Student: How can a minibinder cover exposed hydrophobic side chains while satisfying the polar groups right beside them? That is the problem at this site on a bacterial pyridoxamine 5'-phosphate oxidase-related FMN-binding protein.

The target: MREVIDFLRANSTVFLATSDKGAARVRPFQFQFEQDGRLWFCTAKSKETYAQLKADNRLELSCCSKDMVTLRLAGTAVLEDDPAVKKRILDGNALVRSIYGAPDNPDFTTFSIDHGRAILFDFSGNPPKTFTF

The starting binder: SEELEREAEELLAEIERLYGKELYEMVKQIFDFFAALGSFDALREFKDRMQALVDAGAPKEELEEVVREVGSKYVVN

Predicted starting complex, target first:
Amino acid sequence: MREVIDFLRANSTVFLATSDKGAARVRPFQFQFEQDGRLWFCTAKSKETYAQLKADNRLELSCCSKDMVTLRLAGTAVLEDDPAVKKRILDGNALVRSIYGAPDNPDFTTFSIDHGRAILFDFSGNPPKTFTF
Amino acid sequence: SEELEREAEELLAEIERLYGKELYEMVKQIFDFFAALGSFDALREFKDRMQALVDAGAPKEELEEVVREVGSKYVVN
């Protein structure tokens, strides 16, 4: 699992897929950090992604490095408003801080992925690496 | 493209010098986001908007408004 986390740190812009009443939706998202075995992201309660995850918390993300290594990670979102995590995101991300201002902004929220399956694929000729977490 | 990337790097250095590290970081995040998506038309459009403000001697707050607009609309979902 450390290899997956290191890959997300190096390739933090991911394409995040969600369900909207059975229709697939996808958009770019920013991985924030790993904490306590959870992969953390942020969004706004006013955004479609939040409504979609609230209705159906299944998701999948993908990203690709410049070296053509790819990650696919499937899991379920846990929607949370943990003040410590919100503060950590804002402290570590100037752009997000400029948009939301403070951890107590009622529109600012987080979600984590705490369980799932990940696949790393590269062009080494070896089988894909799979991870369950 | 190499030319666009060089122009973006030059603008980033100018922004850090004139407006400080925090604005530099915000602008860099947007550049990195568009580059990661391969959205080079969007990257160029944003770069040109920011360059025009820098060239005009705009106050920091005007650059910040564009950063928040683009960031909230395209980058932070």

Tutor: The binder approaches it with its second helix, fourth helix and C-terminal tail, which meet both helices and strands of the target. Every structure and binding outcome here is computed, and none is measured.

Student: Binder Phe33 rests against target Thr13 and Pro28, while Val67 grazes target Leu95. Would p.Phe33Met/p.Val67Ser make a stronger or weaker candidate?

Tutor: Neither; predicted binding seems equivalent, so the starting design stays. Met33 only brushes target Thr13 and Gln30, and Ser67 still grazes Leu95. New contacts elsewhere may offset the lost aromatic packing.

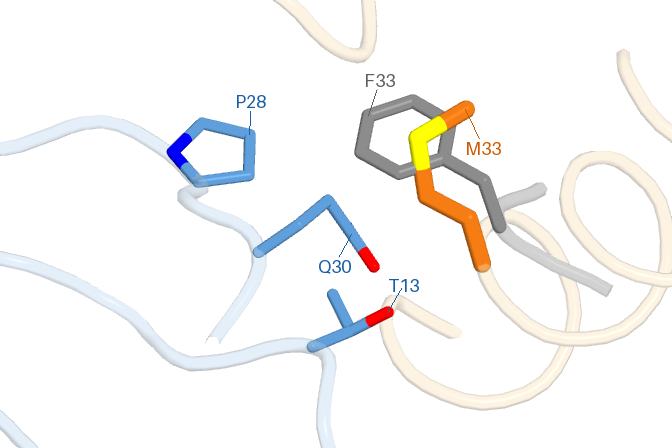
The p.Phe33Met site with target Thr13, Pro28 and Gln30, showing the old side chain in gray, the new in orange and target residues in blue. Throughout, dashed lines are the polar contacts of just the one model drawn; some don't hold up in repeat predictions, and the text doesn't count them.

Student: Binder Leu37, in the second helix, contacts target Phe15 and Pro28. Might p.Leu37Ala bind more poorly?

Tutor: No; it should bind better, and becomes the best design so far. Ala37 keeps only Pro28, but binder Phe33 now reaches target Phe29, and the tail gains a backbone hydrogen bond to target Thr49. A smaller residue may let the binder settle against the strands.

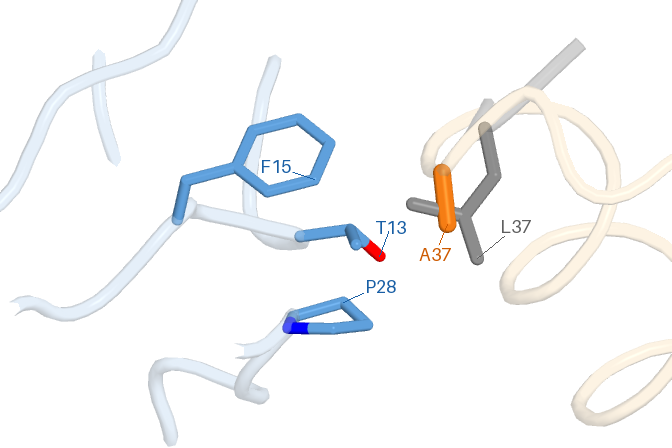
The p.Leu37Ala site with target Thr13, Phe15 and Pro28.

Student: Binder Val75 touches target Leu95; Val76 lies against target Thr43 and Tyr100, with a backbone hydrogen bond to Lys47. Does p.Val75Met/p.Val76Asp improve or worsen binding?

Tutor: It worsens predicted binding. Met75 keeps Leu95, while Asp76 leaves Tyr100, forming a salt bridge with target Arg27 and a hydrogen bond to Thr49. These may not repay the lost packing, including some by binder Phe33 and Ser72, though either mutation could be responsible.

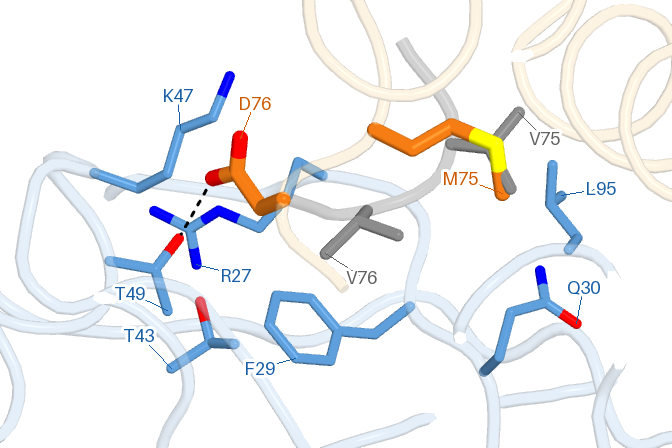
The p.Val75Met/p.Val76Asp sites with target residues including Arg27, Thr43, Thr49 and Leu95.

Student: In the binder's fourth helix, Val67 skims target Leu95, and Ser72 meets target Ile99 and makes a backbone hydrogen bond to Lys47. Would p.Val67Ala/p.Ser72Ala be stronger or weaker?

Tutor: Weaker, the prediction suggests. Both alanines preserve those contacts, so the contacts don't explain the decline.

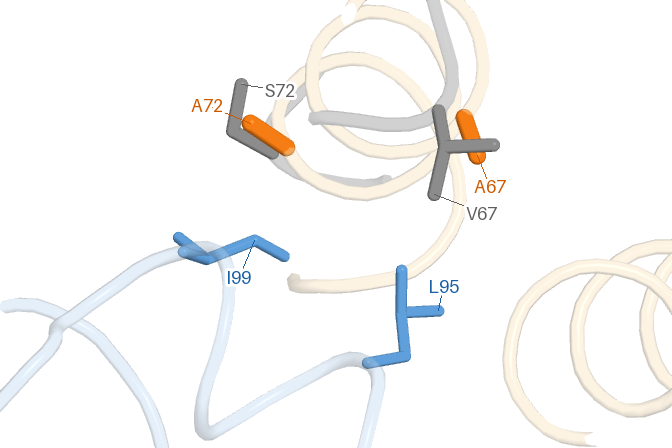
The p.Val67Ala/p.Ser72Ala sites with target Leu95 and Ile99.

Student: Binder Ala37 sits on target Pro28, and Lys73 just reaches target Lys47. Might p.Ala37Leu/p.Lys73Arg bind more poorly?

Tutor: Yes, poorer binding is expected. Leu37 regains target Phe15, but Phe33's contact with target Phe29 and the tail's bond to Thr49 disappear. Arg73 finds no lasting partner. Since alanine alone fares better than leucine at 37, the reversal is the likely cause.

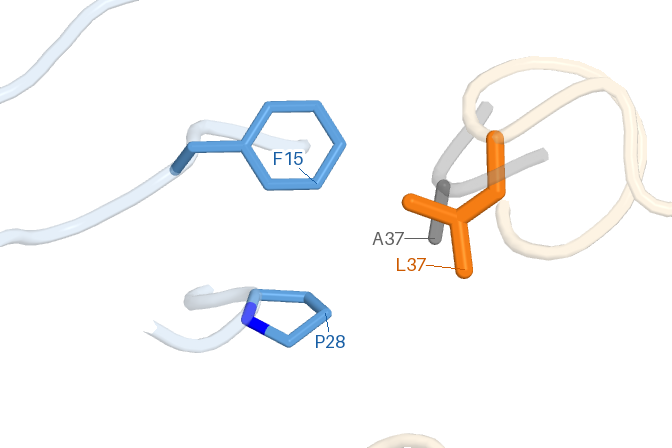
The p.Ala37Leu site with target Phe15 and Pro28.

Student: Binder Arg68 leans on target Ser98 and Ile99, while Gly71 lightly touches target Leu95 and Ile99. Does p.Arg68Ser/p.Gly71Leu improve or worsen binding?

Tutor: It greatly worsens predicted binding, leaving no reliable placement for the binder. Leucine may crowd the target helix where glycine leaves room, or serine may sacrifice arginine's packing; the effects aren't separable.

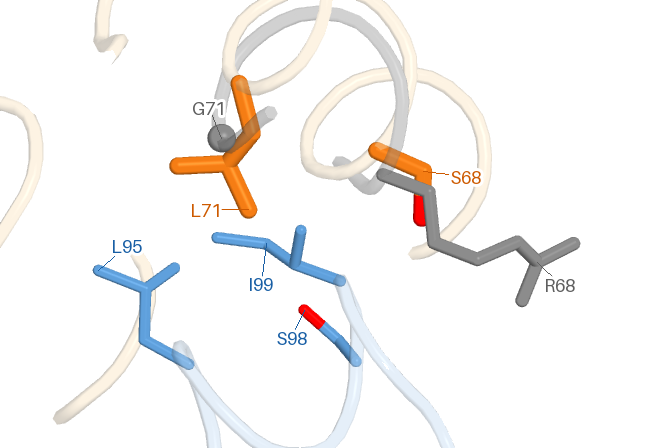
The p.Arg68Ser/p.Gly71Leu sites with target Leu95, Ser98 and Ile99.

Student: Phe40, in the binder's third helix, has no consistent target contact. Would p.Phe40Asp be a stronger or weaker candidate?

Tutor: Weaker, as modelled. Asp40 has no consistent contact either, so the interface offers no explanation. Replacing an aromatic ring with a charge might unsettle the binder's own fold.

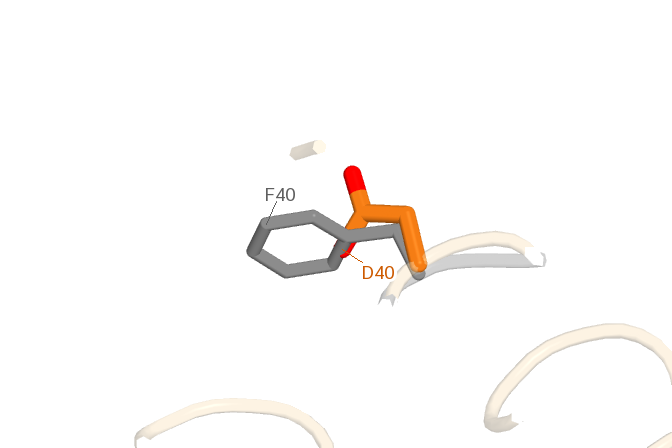
The p.Phe40Asp site, with no target residue near enough to draw.

Student: Binder Glu45 has no regular target partner. Terminal Asn77 contacts target Arg27 and Phe29, hydrogen-bonds to Pro28's backbone, and makes backbone bonds to Thr43 and Thr49. Might p.Glu45Asp/p.Asn77Gln bind more poorly?

Tutor: No; better binding is expected, and both mutations join Ala37 in the best design so far. Asp45 remains unengaged, and Gln77 keeps everything except the Pro28 bond. Glutamine's extra length may ease the fit, but the contacts reveal no clear cause, and neither mutation can take sole credit.

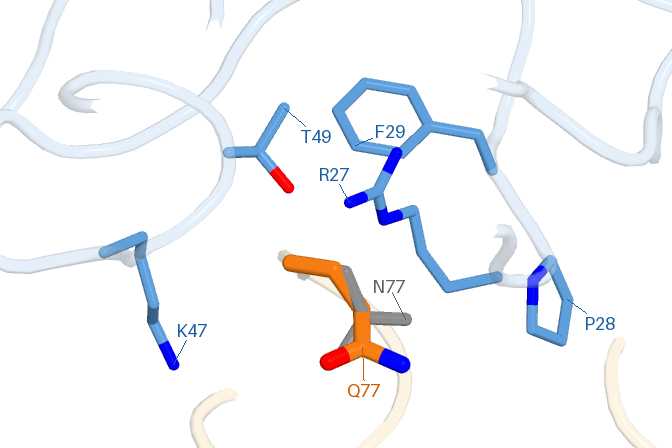
The p.Asn77Gln site with target Arg27, Pro28, Phe29, Lys47 and Thr49.

Student: Binder Ile30, in the second helix, presses against target Leu95. Can you tell me whether p.Ile30Lys improves or worsens binding?

Tutor: It sharply worsens the prediction, and no trustworthy bound arrangement emerges. Burying a charge against leucine probably costs lysine its surrounding water without supplying a polar partner.

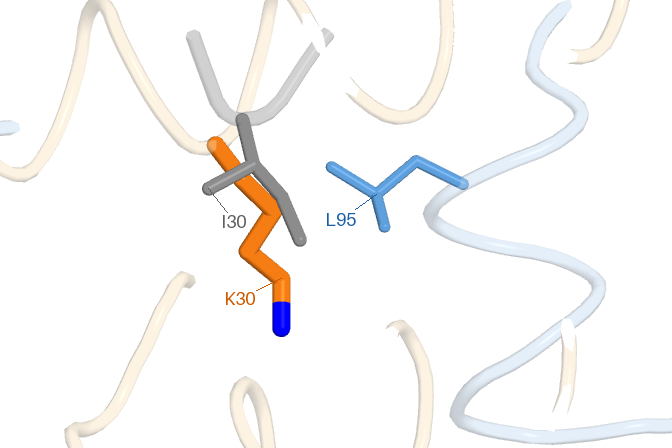
The p.Ile30Lys site with target Leu95.

Student: Next door, binder Gln29 touches target Leu95 and hydrogen-bonds to its backbone and to Asn93. Would p.Gln29Asn be stronger or weaker?

Tutor: Stronger, by prediction, making this the best design so far. Asn29 keeps the Asn93 bond and Leu95 packing, trading the backbone bond for one to target Gln30. Binder Met26 gains target Ser98, Phe33 gains target Gln30, and Gln77 bonds to target Pro28's backbone. The shorter amide may allow a snugger overall fit.

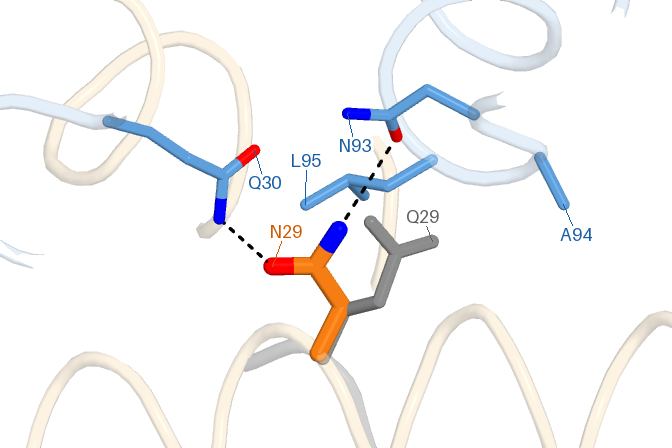
The p.Gln29Asn site with target Gln30, Asn93, Ala94 and Leu95.

Student: Binder Glu22 forms a salt bridge with target Arg97. Might p.Glu22Leu bind more poorly?

Tutor: No; predicted binding is similar, and Glu22 stays. Leu22 merely brushes target Ala94. The bridge may add little, as often happens when water competes for both charges.

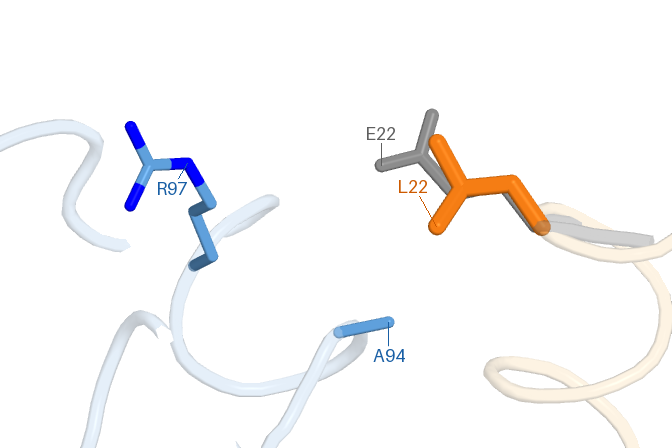
The p.Glu22Leu site with target Ala94 and Arg97.

Student: Binder Met26 spans target Ala94, Leu95 and Ser98, while Val67 grazes Leu95. Does p.Met26Thr/p.Val67Trp improve or worsen binding?

Tutor: It worsens computed binding by a wide margin. Thr26 retains only Leu95, and Trp67 hydrogen-bonds to target Ser98. Threonine probably lacks methionine's reach, although tryptophan's bulk could also be responsible.

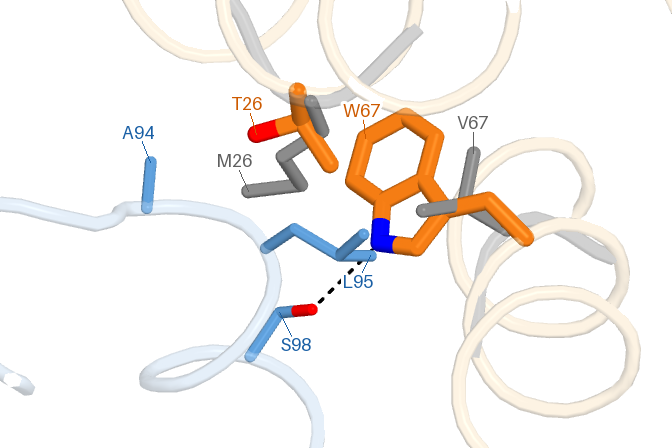
The p.Met26Thr/p.Val67Trp sites with target Ala94, Leu95 and Ser98.

Student: Binder Phe33 now covers target Thr13, Pro28, Phe29 and Gln30. Would p.Phe33Asp be a stronger or weaker candidate?

Tutor: Far weaker, according to the prediction. Asp33 offers just a hydrogen bond to Thr13. Methionine seems tolerated here in the earlier paired design, so a short, charged group on this patch may matter more than the missing ring.

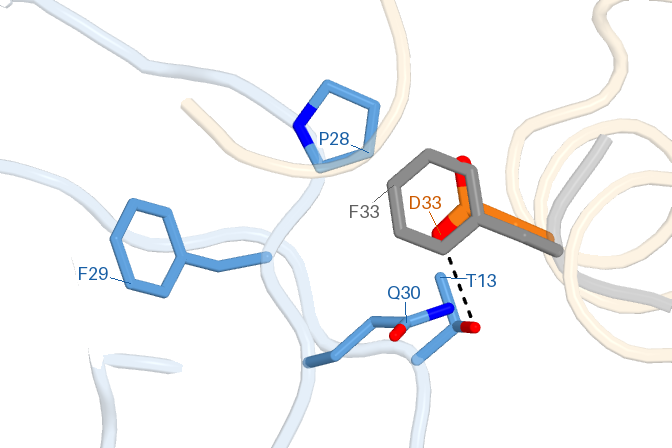
The p.Phe33Asp site with target Thr13, Pro28, Phe29 and Gln30.

Student: Binder Val76 still nestles against target Thr43 and Tyr100, with its backbone bond to Lys47. Might p.Val76Arg bind more poorly?

Tutor: Yes, much poorer binding is expected. Arg76 only rests against Lys47, and binder Ser72 loses its hold on target Lys47 and Ile99. A long cation probably fits badly in valine's niche, especially beside a lysine.

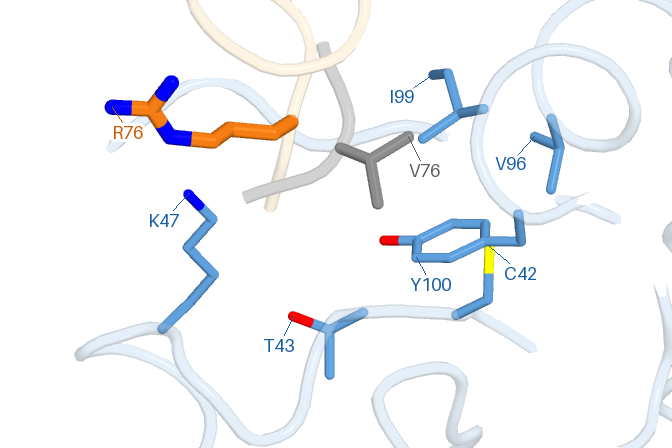
The p.Val76Arg site with target residues including Thr43, Lys47, Ile99 and Tyr100.

Student: Binder Lys73 makes only glancing contact with target Lys47. Does p.Lys73Ala improve or worsen binding?

Tutor: Neither; it looks neutral in the prediction and isn't carried forward. Ala73 touches Lys47 just as lightly, suggesting that this side chain contributes little.

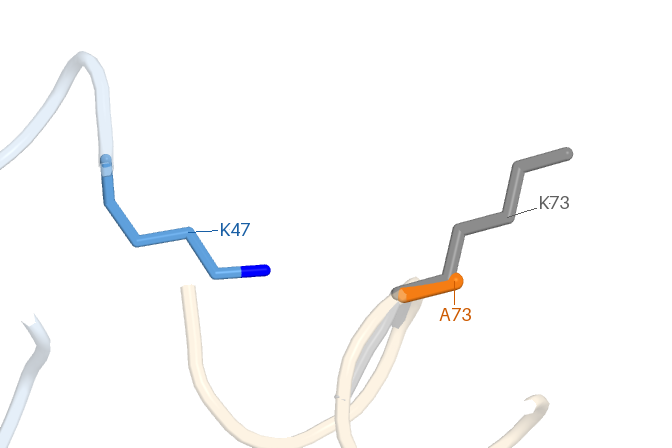
The p.Lys73Ala site with target Lys47.

Student: Binder Glu25, in the second helix, skims target Ala94. Would p.Glu25Asp be stronger or weaker?

Tutor: Neither; modelled binding seems equivalent, so Glu25 remains. Asp25 preserves the charge and the faint contact, so length probably matters little here.

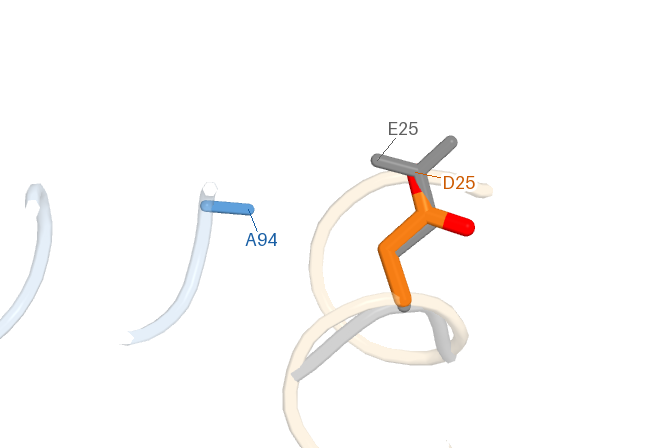
The p.Glu25Asp site with target Ala94.

Student: Which design is best overall?

Tutor: The one carrying p.Gln29Asn/p.Leu37Ala/p.Glu45Asp/p.Asn77Gln. It is predicted to bind far better than the start, with a confidently modelled interface.

Its sequence: SEELEREAEELLAEIERLYGKELYEMVKNIFDFFAAAGSFDALRDFKDRMQALVDAGAPKEELEEVVREVGSKYVVQ

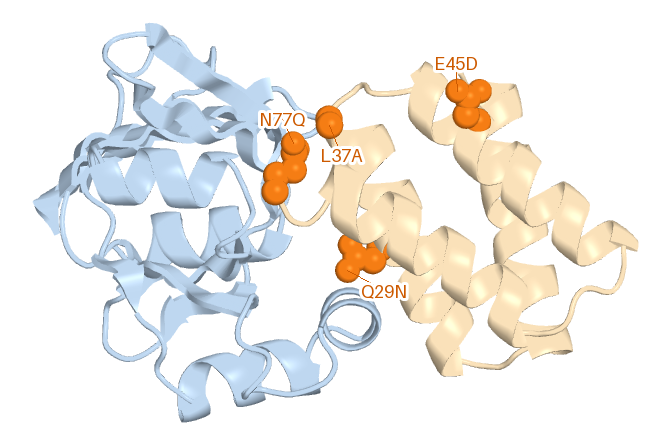
The whole final complex, with the target pale blue, the binder pale orange and side chains that differ from the start as orange spheres.

Student: What does this target want from a binder?

Tutor: The predictions favor hydrophobic cover for target Leu95, supplied by binder Met26, Ile30 and Val75, with the short amide of Asn29 linking target Gln30 and Asn93. Over target Pro28, they favor a large nonpolar residue at binder position 33 and a small one at 37. Binder Arg68 and Ser72 lie along target Ile99. In the tail, compact Val76 meets target Thr43 and Tyr100, while Gln77, favored together with Asp45, adds packing and backbone hydrogen bonds.

Binder positions 22, 25 and 73 appear more forgiving. The predictions argue against the charged replacements at 30, 33, 40 and 76, even where new polar bonds form. Less certainly, because those mutations come in pairs, they also discourage shortening 26 or 68 while adding bulk at 67 or 71.